# Mutating a minibinder against a bacterial mRNA interferase

The starting design is a 66-residue minibinder that rests its second and third helices against a short helix and the neighbouring loops of its target, a bacterial mRNA interferase. All structures and all gains or losses in binding described here are computed, and none has been checked by experiment.

Target sequence: MKEDWIYKRGDLYYANLNPYFGSEQGGTRPVLVLQNNVGNFFCPTLIVAPLTSKWIKKKEQPTHYALESVPELGLKSVVLLEQIKTIDKRRVLSYIGRVSREEMRAIDDALQVSLDIHIPEEMEAP

Starting design: MPNLTKEEQIQKIAEKGFPLSEEEYSKVIRKARTAAYIYGGLVLTDQELFEIHYKNPKFFVEEFLN

Computed backbone of the complex, before any changes:
Amino acid sequence: MKEDWIYKRGDLYYANLNPYFGSEQGGTRPVLVLQNNVGNFFCPTLIVAPLTSKWIKKKEQPTHYALESVPELGLKSVVLLEQIKTIDKRRVLSYIGRVSREEMRAIDDALQVSLDIHIPEEMEAP
Amino acid sequence: MPNLTKEEQIQKIAEKGFPLSEEEYSKVIRKARTAAYIYGGLVLTDQELFEIHYKNPKFFVEEFLN
Repeated sequence: MKEDWIYKRGDLYYANLNPYFGSEQGGTRPVLVLQNNVGNFFCPTLIVAPLTSKWIKKKEQPTHYALESVPELGLKSVVLLEQIKTIDKRRVLSYIGRVSREEMRAIDDALQVSLDIHIPEEMEAP
Repeated sequence: MPNLTKEEQIQKIAEKGFPLSEEEYSKVIRKARTAAYIYGGLVLTDQELFEIHYKNPKFFVEEFLN
């Protein structure tokens, strides 16, 4: 039998993202789970980024990451960290695989760019 | 599942291969209760937390035993 489908950060699933509007990444496609694992367990929803295999090499975008560690994908696929979204767990269709720890570190960098996350060192003003 | 004492709960978790001291069990349950509320909006009883733990013992050790 398959795993218990305990969602973990770094897991890839096929999910139904319909309906979608405009430039959103929709349809049935791979998504990468980005939510922390306690949230993955208790929330009825997941925070994910969609993947696309129709990405054509262009100017490098700091919010994209081309996955290499998941052979189960079959096609070279790019994670779109500028298109993160919350989905209900009922949208999930099937498990694909798991992104390596090294690639998740790079994906975290792309996430920080997409969300403008910084850890400032404040200097105390007089 | 019938209501168990804390000692019985710990014993059942240990029988699944995940032994915990009383201190460790209390820590795990406290953290899980907080997480269920923060992330899921759930207010769980000790028995309900035990039942979730019993079904998911590896997850509870990984996430809450620290």

From binder helix 2, A35 and A36 lie against target F42, while Y39 covers target N36, V38, G39 and C43. From binder helix 3, I52, N56, F59 and F60 surround target F41. Binder E63 and F64 meet target V38, and binder E62 forms a salt bridge with target K8. Each candidate is made from, and compared with, the baseline, meaning the best design so far.

## The two helices facing target F41 and F42

The first candidate combines N56E, F59L and F64A. In the baseline, binder N56 touches target F41, F59 touches target N37 and F41, and F64 touches target V38 and F42. Predicted affinity is lower, and the binder cannot be placed reliably on the target. Losing two aromatic rings while adding a charge beside a hydrophobic patch is a plausible cause, though the effects cannot be separated.

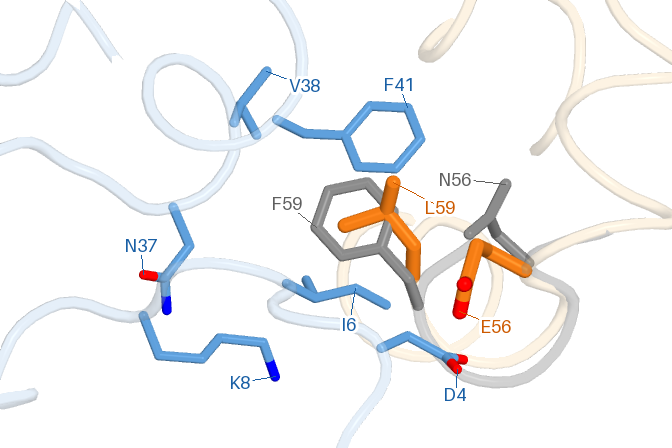
F59L and N56E overlaid on the baseline pose, with old side chains in gray, new ones in orange, and target D4, I6, K8, N37, V38 and F41 in blue. In every panel, a dashed line is a polar contact in that particular model; the description keeps to bonds found in a majority of the models.

A32M lengthens a helix 2 alanine that only grazes target F42. Predicted affinity is higher, and this candidate becomes the baseline. The methionine also just grazes F42, but contacts shift elsewhere. Binder Y39 trades its packing against target N36 for a hydrogen bond and reaches target F42, binder F59 gains target K8, and binder F64 leaves target F42. The benefit may come from this resettling of the interface.

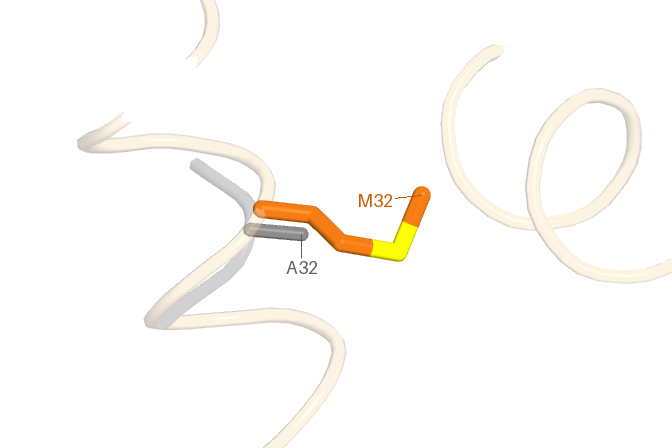
A32M, with no target residue near enough to be drawn.

Next come I52V, F59W and E62D in helix 3. Binder I52 leans on target F41, F59 now spans target I6, K8, N37 and F41, and E62 no longer has a steady partner. The result is a much lower predicted affinity, with no dependable bound structure. Valine may fall short of F41, or tryptophan may be too broad for the space that phenylalanine fills.

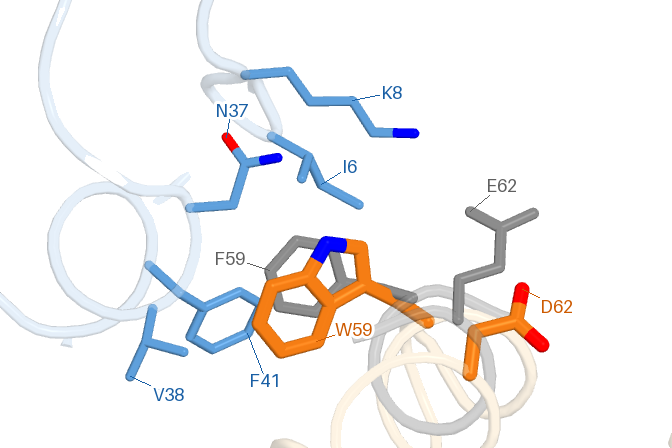
F59W and E62D with target I6, K8, N37, V38 and F41.

A35G removes a binder methyl group that sits against target F42. Predicted affinity is essentially unchanged, so the baseline stays. The glycine only brushes target V38 and F42. Binder K31 picks up target V38, and binder M32 and F64 settle onto target F42, while binder N56 loses target F41 and binder F60 loses target F42. These gains and losses appear to cancel.

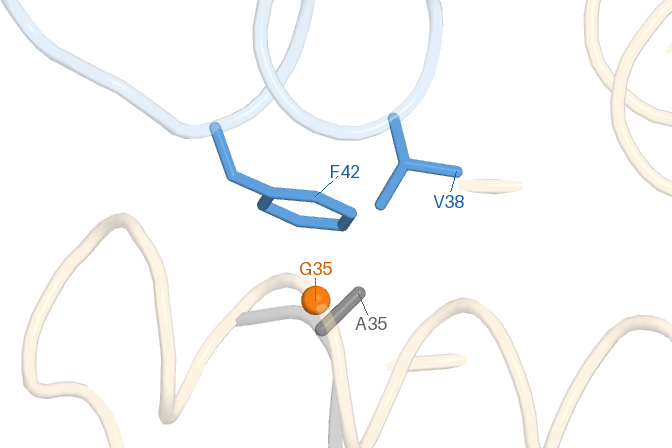
A35G beside target V38 and F42.

A36E and F59Y alter the binder alanine against target F42 and the ring among target I6, K8, N37 and F41. This pair gives a far lower predicted affinity and no trustworthy placement. Glutamate would press a charge against an aromatic face, and tyrosine adds a hydroxyl that may find no partner. Either could be costly, since polar groups must shed water to be buried.

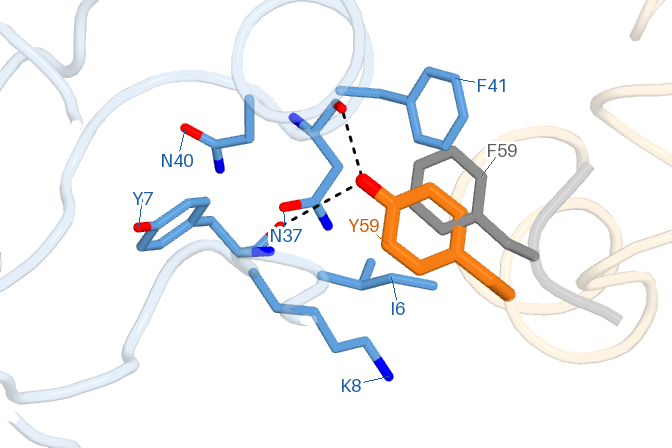
F59Y with target I6, Y7, K8, N37, N40 and F41.

## Around target N37 and V38, and the adjoining aromatic patch

A35G returns alongside L42E and E63L. Binder A35 contacts target F42, loop residue L42 has no steady contact, and E63 hydrogen-bonds to target N37 while lying against target V38. Predicted affinity comes out higher, and all three mutations enter the baseline. L63 gives up the hydrogen bond and nestles against both N37 and V38, G35 skims V38 and F42, and binder E42 has no regular partner. Leucine probably suits the nonpolar valine better than glutamate does. A35G was neutral alone, but nothing separates the contribution of E63L from that of L42E.

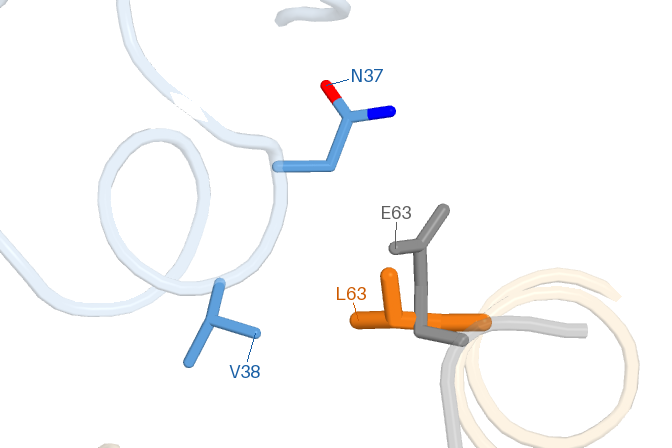
E63L next to target N37 and V38.

The following candidate pairs A36F, at a binder position facing target F42, with F64M, at one facing target V38. Its predicted affinity is much lower, and its position on the target is uncertain. Where an alanine already reaches the target there is often little spare room, so the new ring may push the surfaces apart. The flexible methionine may also cover V38 less well.

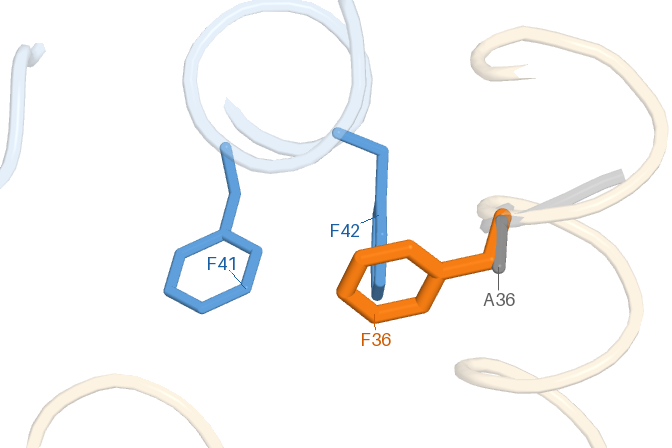
A36F overlaid on the baseline pose, with target F41 and F42.

N56F and L63Y put two more rings on helix 3. Binder N56 currently touches target I6 and F41, and L63 touches target N37 and V38. Predicted affinity is far lower, with no convincing complex. Although both sites have hydrophobic neighbours, a bulky, rigid ring may overfill one or both.

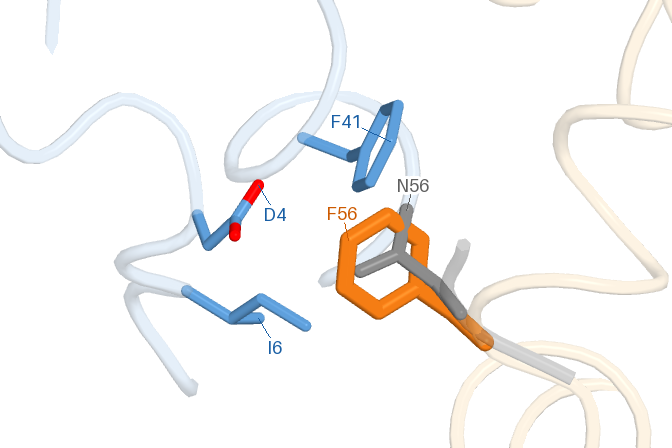
N56F with target D4, I6 and F41.

## The binder's loop, its framework and the contact face

T45S, F50Y and P57A change one loop residue and two helix 3 residues, none in steady contact with the target. Predicted affinity is much lower, and no reliable binding arrangement emerges. Direct contacts do not explain this; an effect on the binder's own shape is possible.

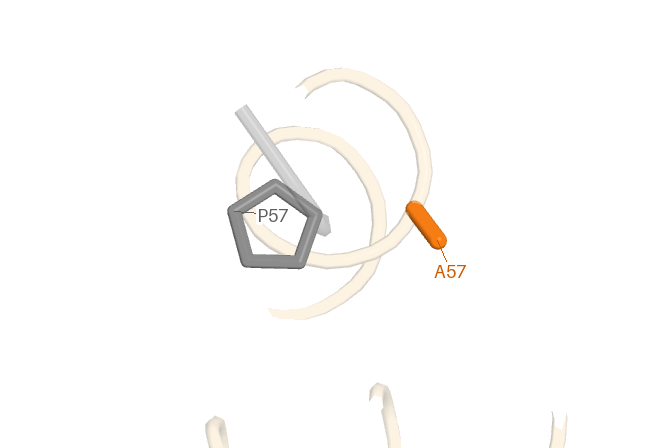
P57A overlaid on the baseline pose, with no target residue close enough to show.

Another candidate carries G40L, F59I and L63F. Binder G40 is in marginal contact with target F42, F59 lies across target I6, K8, N37 and F41, and L63 covers target N37 and V38. The combination has a far lower predicted affinity and cannot be positioned with confidence. Added bulk at 40 or 63 could crowd the target helix, while the branched isoleucine probably cannot match the reach of a flat ring at 59.

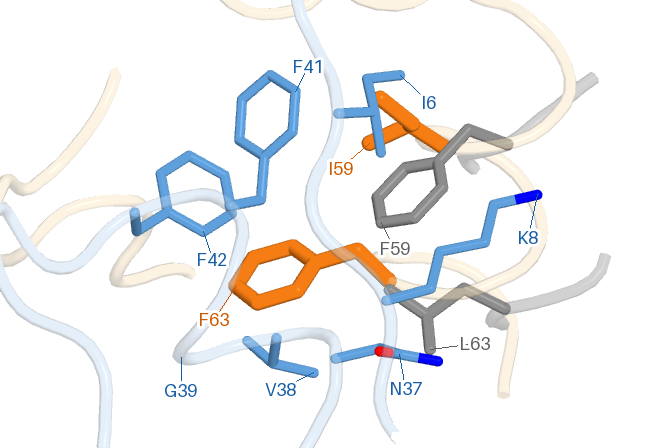
F59I and L63F overlaid on the baseline pose, with target I6, K8, N37, V38, G39, F41 and F42.

T45S alone trims a methyl group from a binder loop residue that has no lasting contact with the target. Predicted affinity is lower. Serine makes no steady contact either, so the interface offers no explanation. The loss is smaller than when F50Y and P57A accompanied it, suggesting that at least one of those added to the earlier drop.

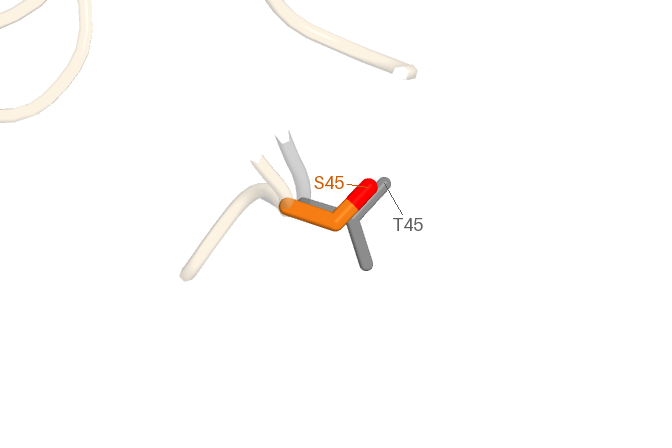
T45S, with no target residue within drawing range.

M32L and A36L replace two binder residues resting on target F42, and L63S replaces the leucine on target N37 and V38. Together they leave predicted affinity much lower and the bound structure unresolved. Serine would give up most of the nonpolar cover over V38, and leucine may be too large at 36. The part played by M32L is unknown.

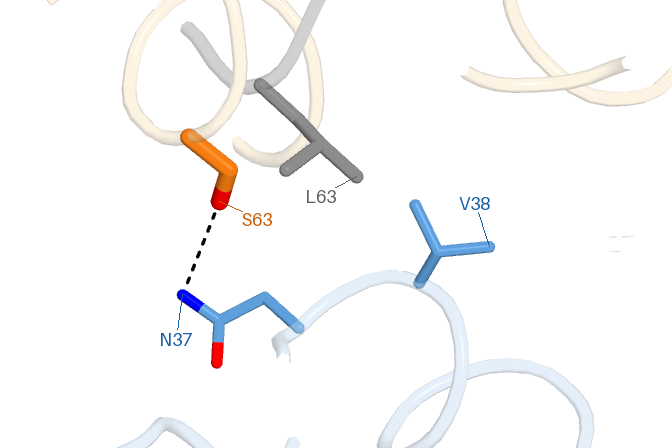
L63S beside target N37 and V38.

I52H and F64N bring polar side chains to the binder positions that meet target F41 and V38, respectively. Predicted affinity is far lower, though here the contacts can still be read. H52 stays against F41, N64 has no steady hold on the target, and binder F60 loses target F42. Thinner hydrophobic coverage is the likely cause, but it cannot be assigned to either mutation alone.

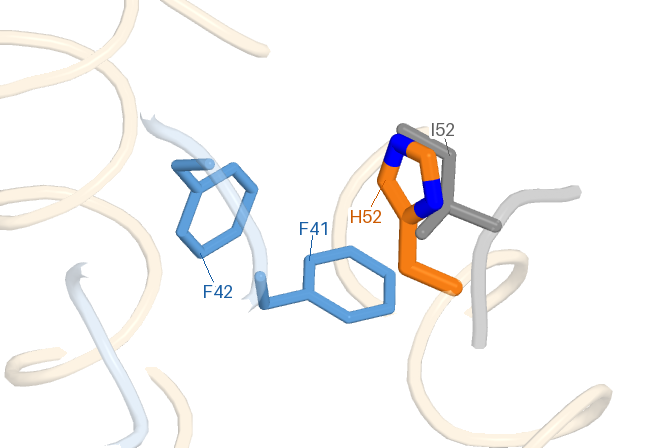
I52H with target F41 and F42.

P57A is now made by itself, at a helix 3 proline with no consistent target partner. Predicted affinity is much lower, and the binder has no well-defined placement. Proline restricts the backbone, so in this baseline it may help orient binder N56, F59 and F60, although the contacts give no direct evidence of that.

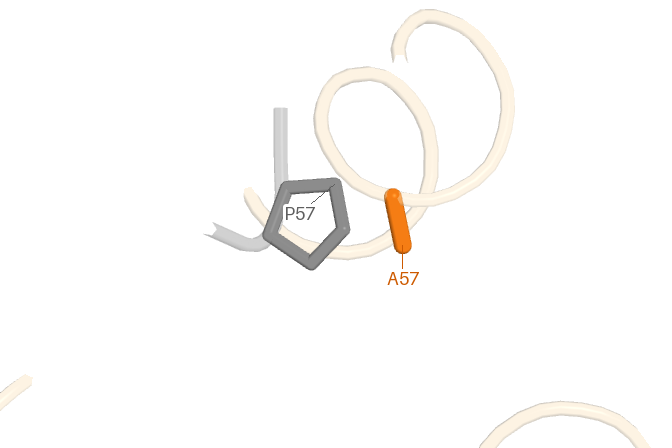
P57A alone, overlaid on the baseline pose, with no target residue near enough to appear.

The next candidate joins T34I to P57A. Like the proline, binder T34 in helix 2 makes no steady contact with the target. Predicted affinity is higher, and both mutations are carried forward. Neither I34 nor A57 gains a steady contact. Because P57A alone was strongly unfavorable on the same baseline, T34I accounts for the reversal, though its effect with the proline present is untested. Isoleucine favors helices more than threonine does and may improve the binder's internal packing.

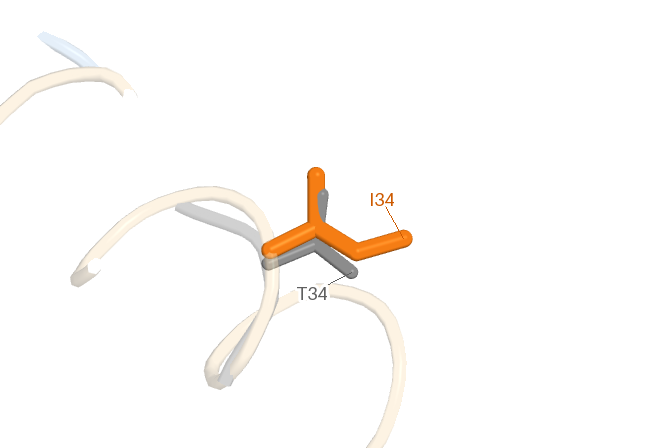
T34I, with no target residue close enough to be drawn.

## Helix 2 along target F42, and the site of binder F59

M32E and G40D introduce acids where the binder's methionine rests on target F42 and its glycine lightly touches the same ring. Against the new baseline, predicted affinity is far lower, and no credible complex results. Carboxylates are poor partners for a phenyl ring, so the cost of stripping away their water is a likely reason.

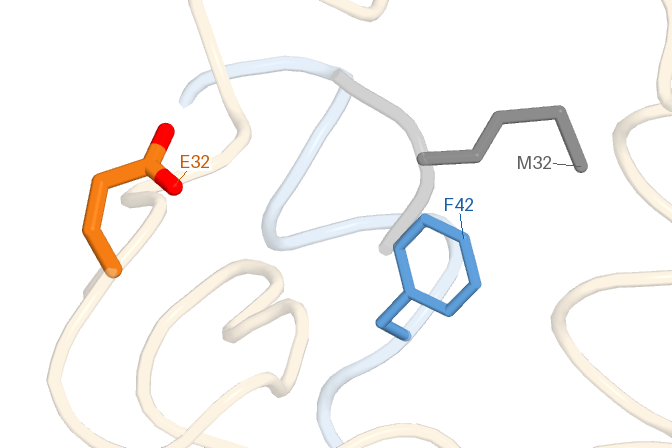
M32E overlaid on the baseline pose, with target F42.

A36L and F59H change the binder alanine on target F42 and the phenylalanine bridging target I6, K8, N37 and F41. A much lower predicted affinity follows, with the binding geometry in doubt. Leucine may crowd F42, and histidine offers a smaller, more polar ring. Every candidate altering 36 or 59 has fared worse, but always with other mutations present.

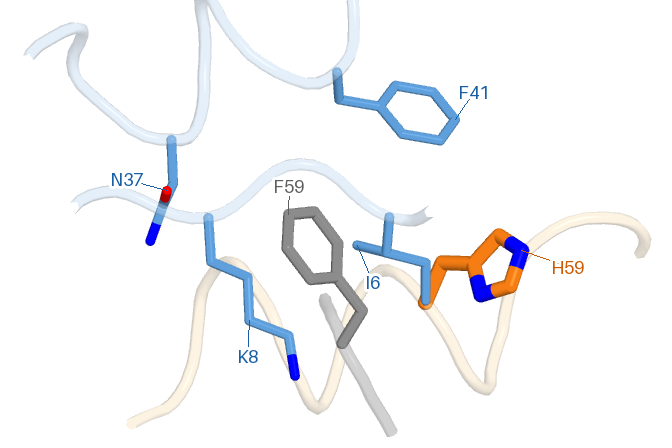
F59H with target I6, K8, N37 and F41.

## The whole interface

The best design overall is the candidate that added T34I and P57A. It differs from the start by A32M, T34I, A35G, L42E, P57A and E63L. Its predicted affinity is much higher than that of the starting design, and its interface is modelled with confidence.

Final design: MPNLTKEEQIQKIAEKGFPLSEEEYSKVIRKMRIGAYIYGGEVLTDQELFEIHYKNAKFFVELFLN

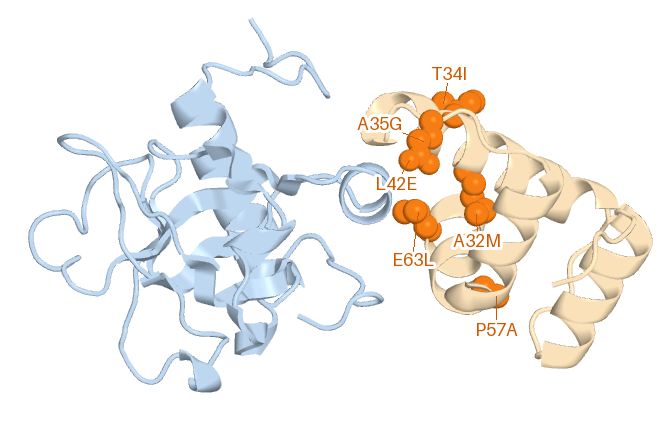
The final complex, with the target in pale blue, the binder in pale orange and the side chains that differ from the start as orange spheres.

The predictions favor a closely fitted, mostly nonpolar surface around target V38, F41 and F42. On binder helix 2, that means methionine at 32 and a small alanine at 36 against target F42, with either alanine or glycine at 35. Binder Y39, never varied, hydrogen-bonds to target N36 and covers target V38, G39, F42 and C43.

On binder helix 3, the favored set around target F41 is an aliphatic I52, a compact, neutral N56, and phenylalanines at 59 and 60. F59 also extends to target I6, K8 and N37, and F60, likewise never varied, to target F42. Leucine at 63 and phenylalanine at 64 supply hydrophobic cover for target V38.

The predictions disfavor acids beside the target's F41 and F42 rings, larger side chains at binder 36 and 40, aromatic rings at 56 and 63, small or polar replacements for L63 and F64, and every substitute tried for F59. Most of these warnings come from combined mutations, so they are firmer as a pattern than at any single position. Away from the contact face, the predictions favor keeping threonine at binder 45, and they support alanine at 57 only in the company of isoleucine at 34.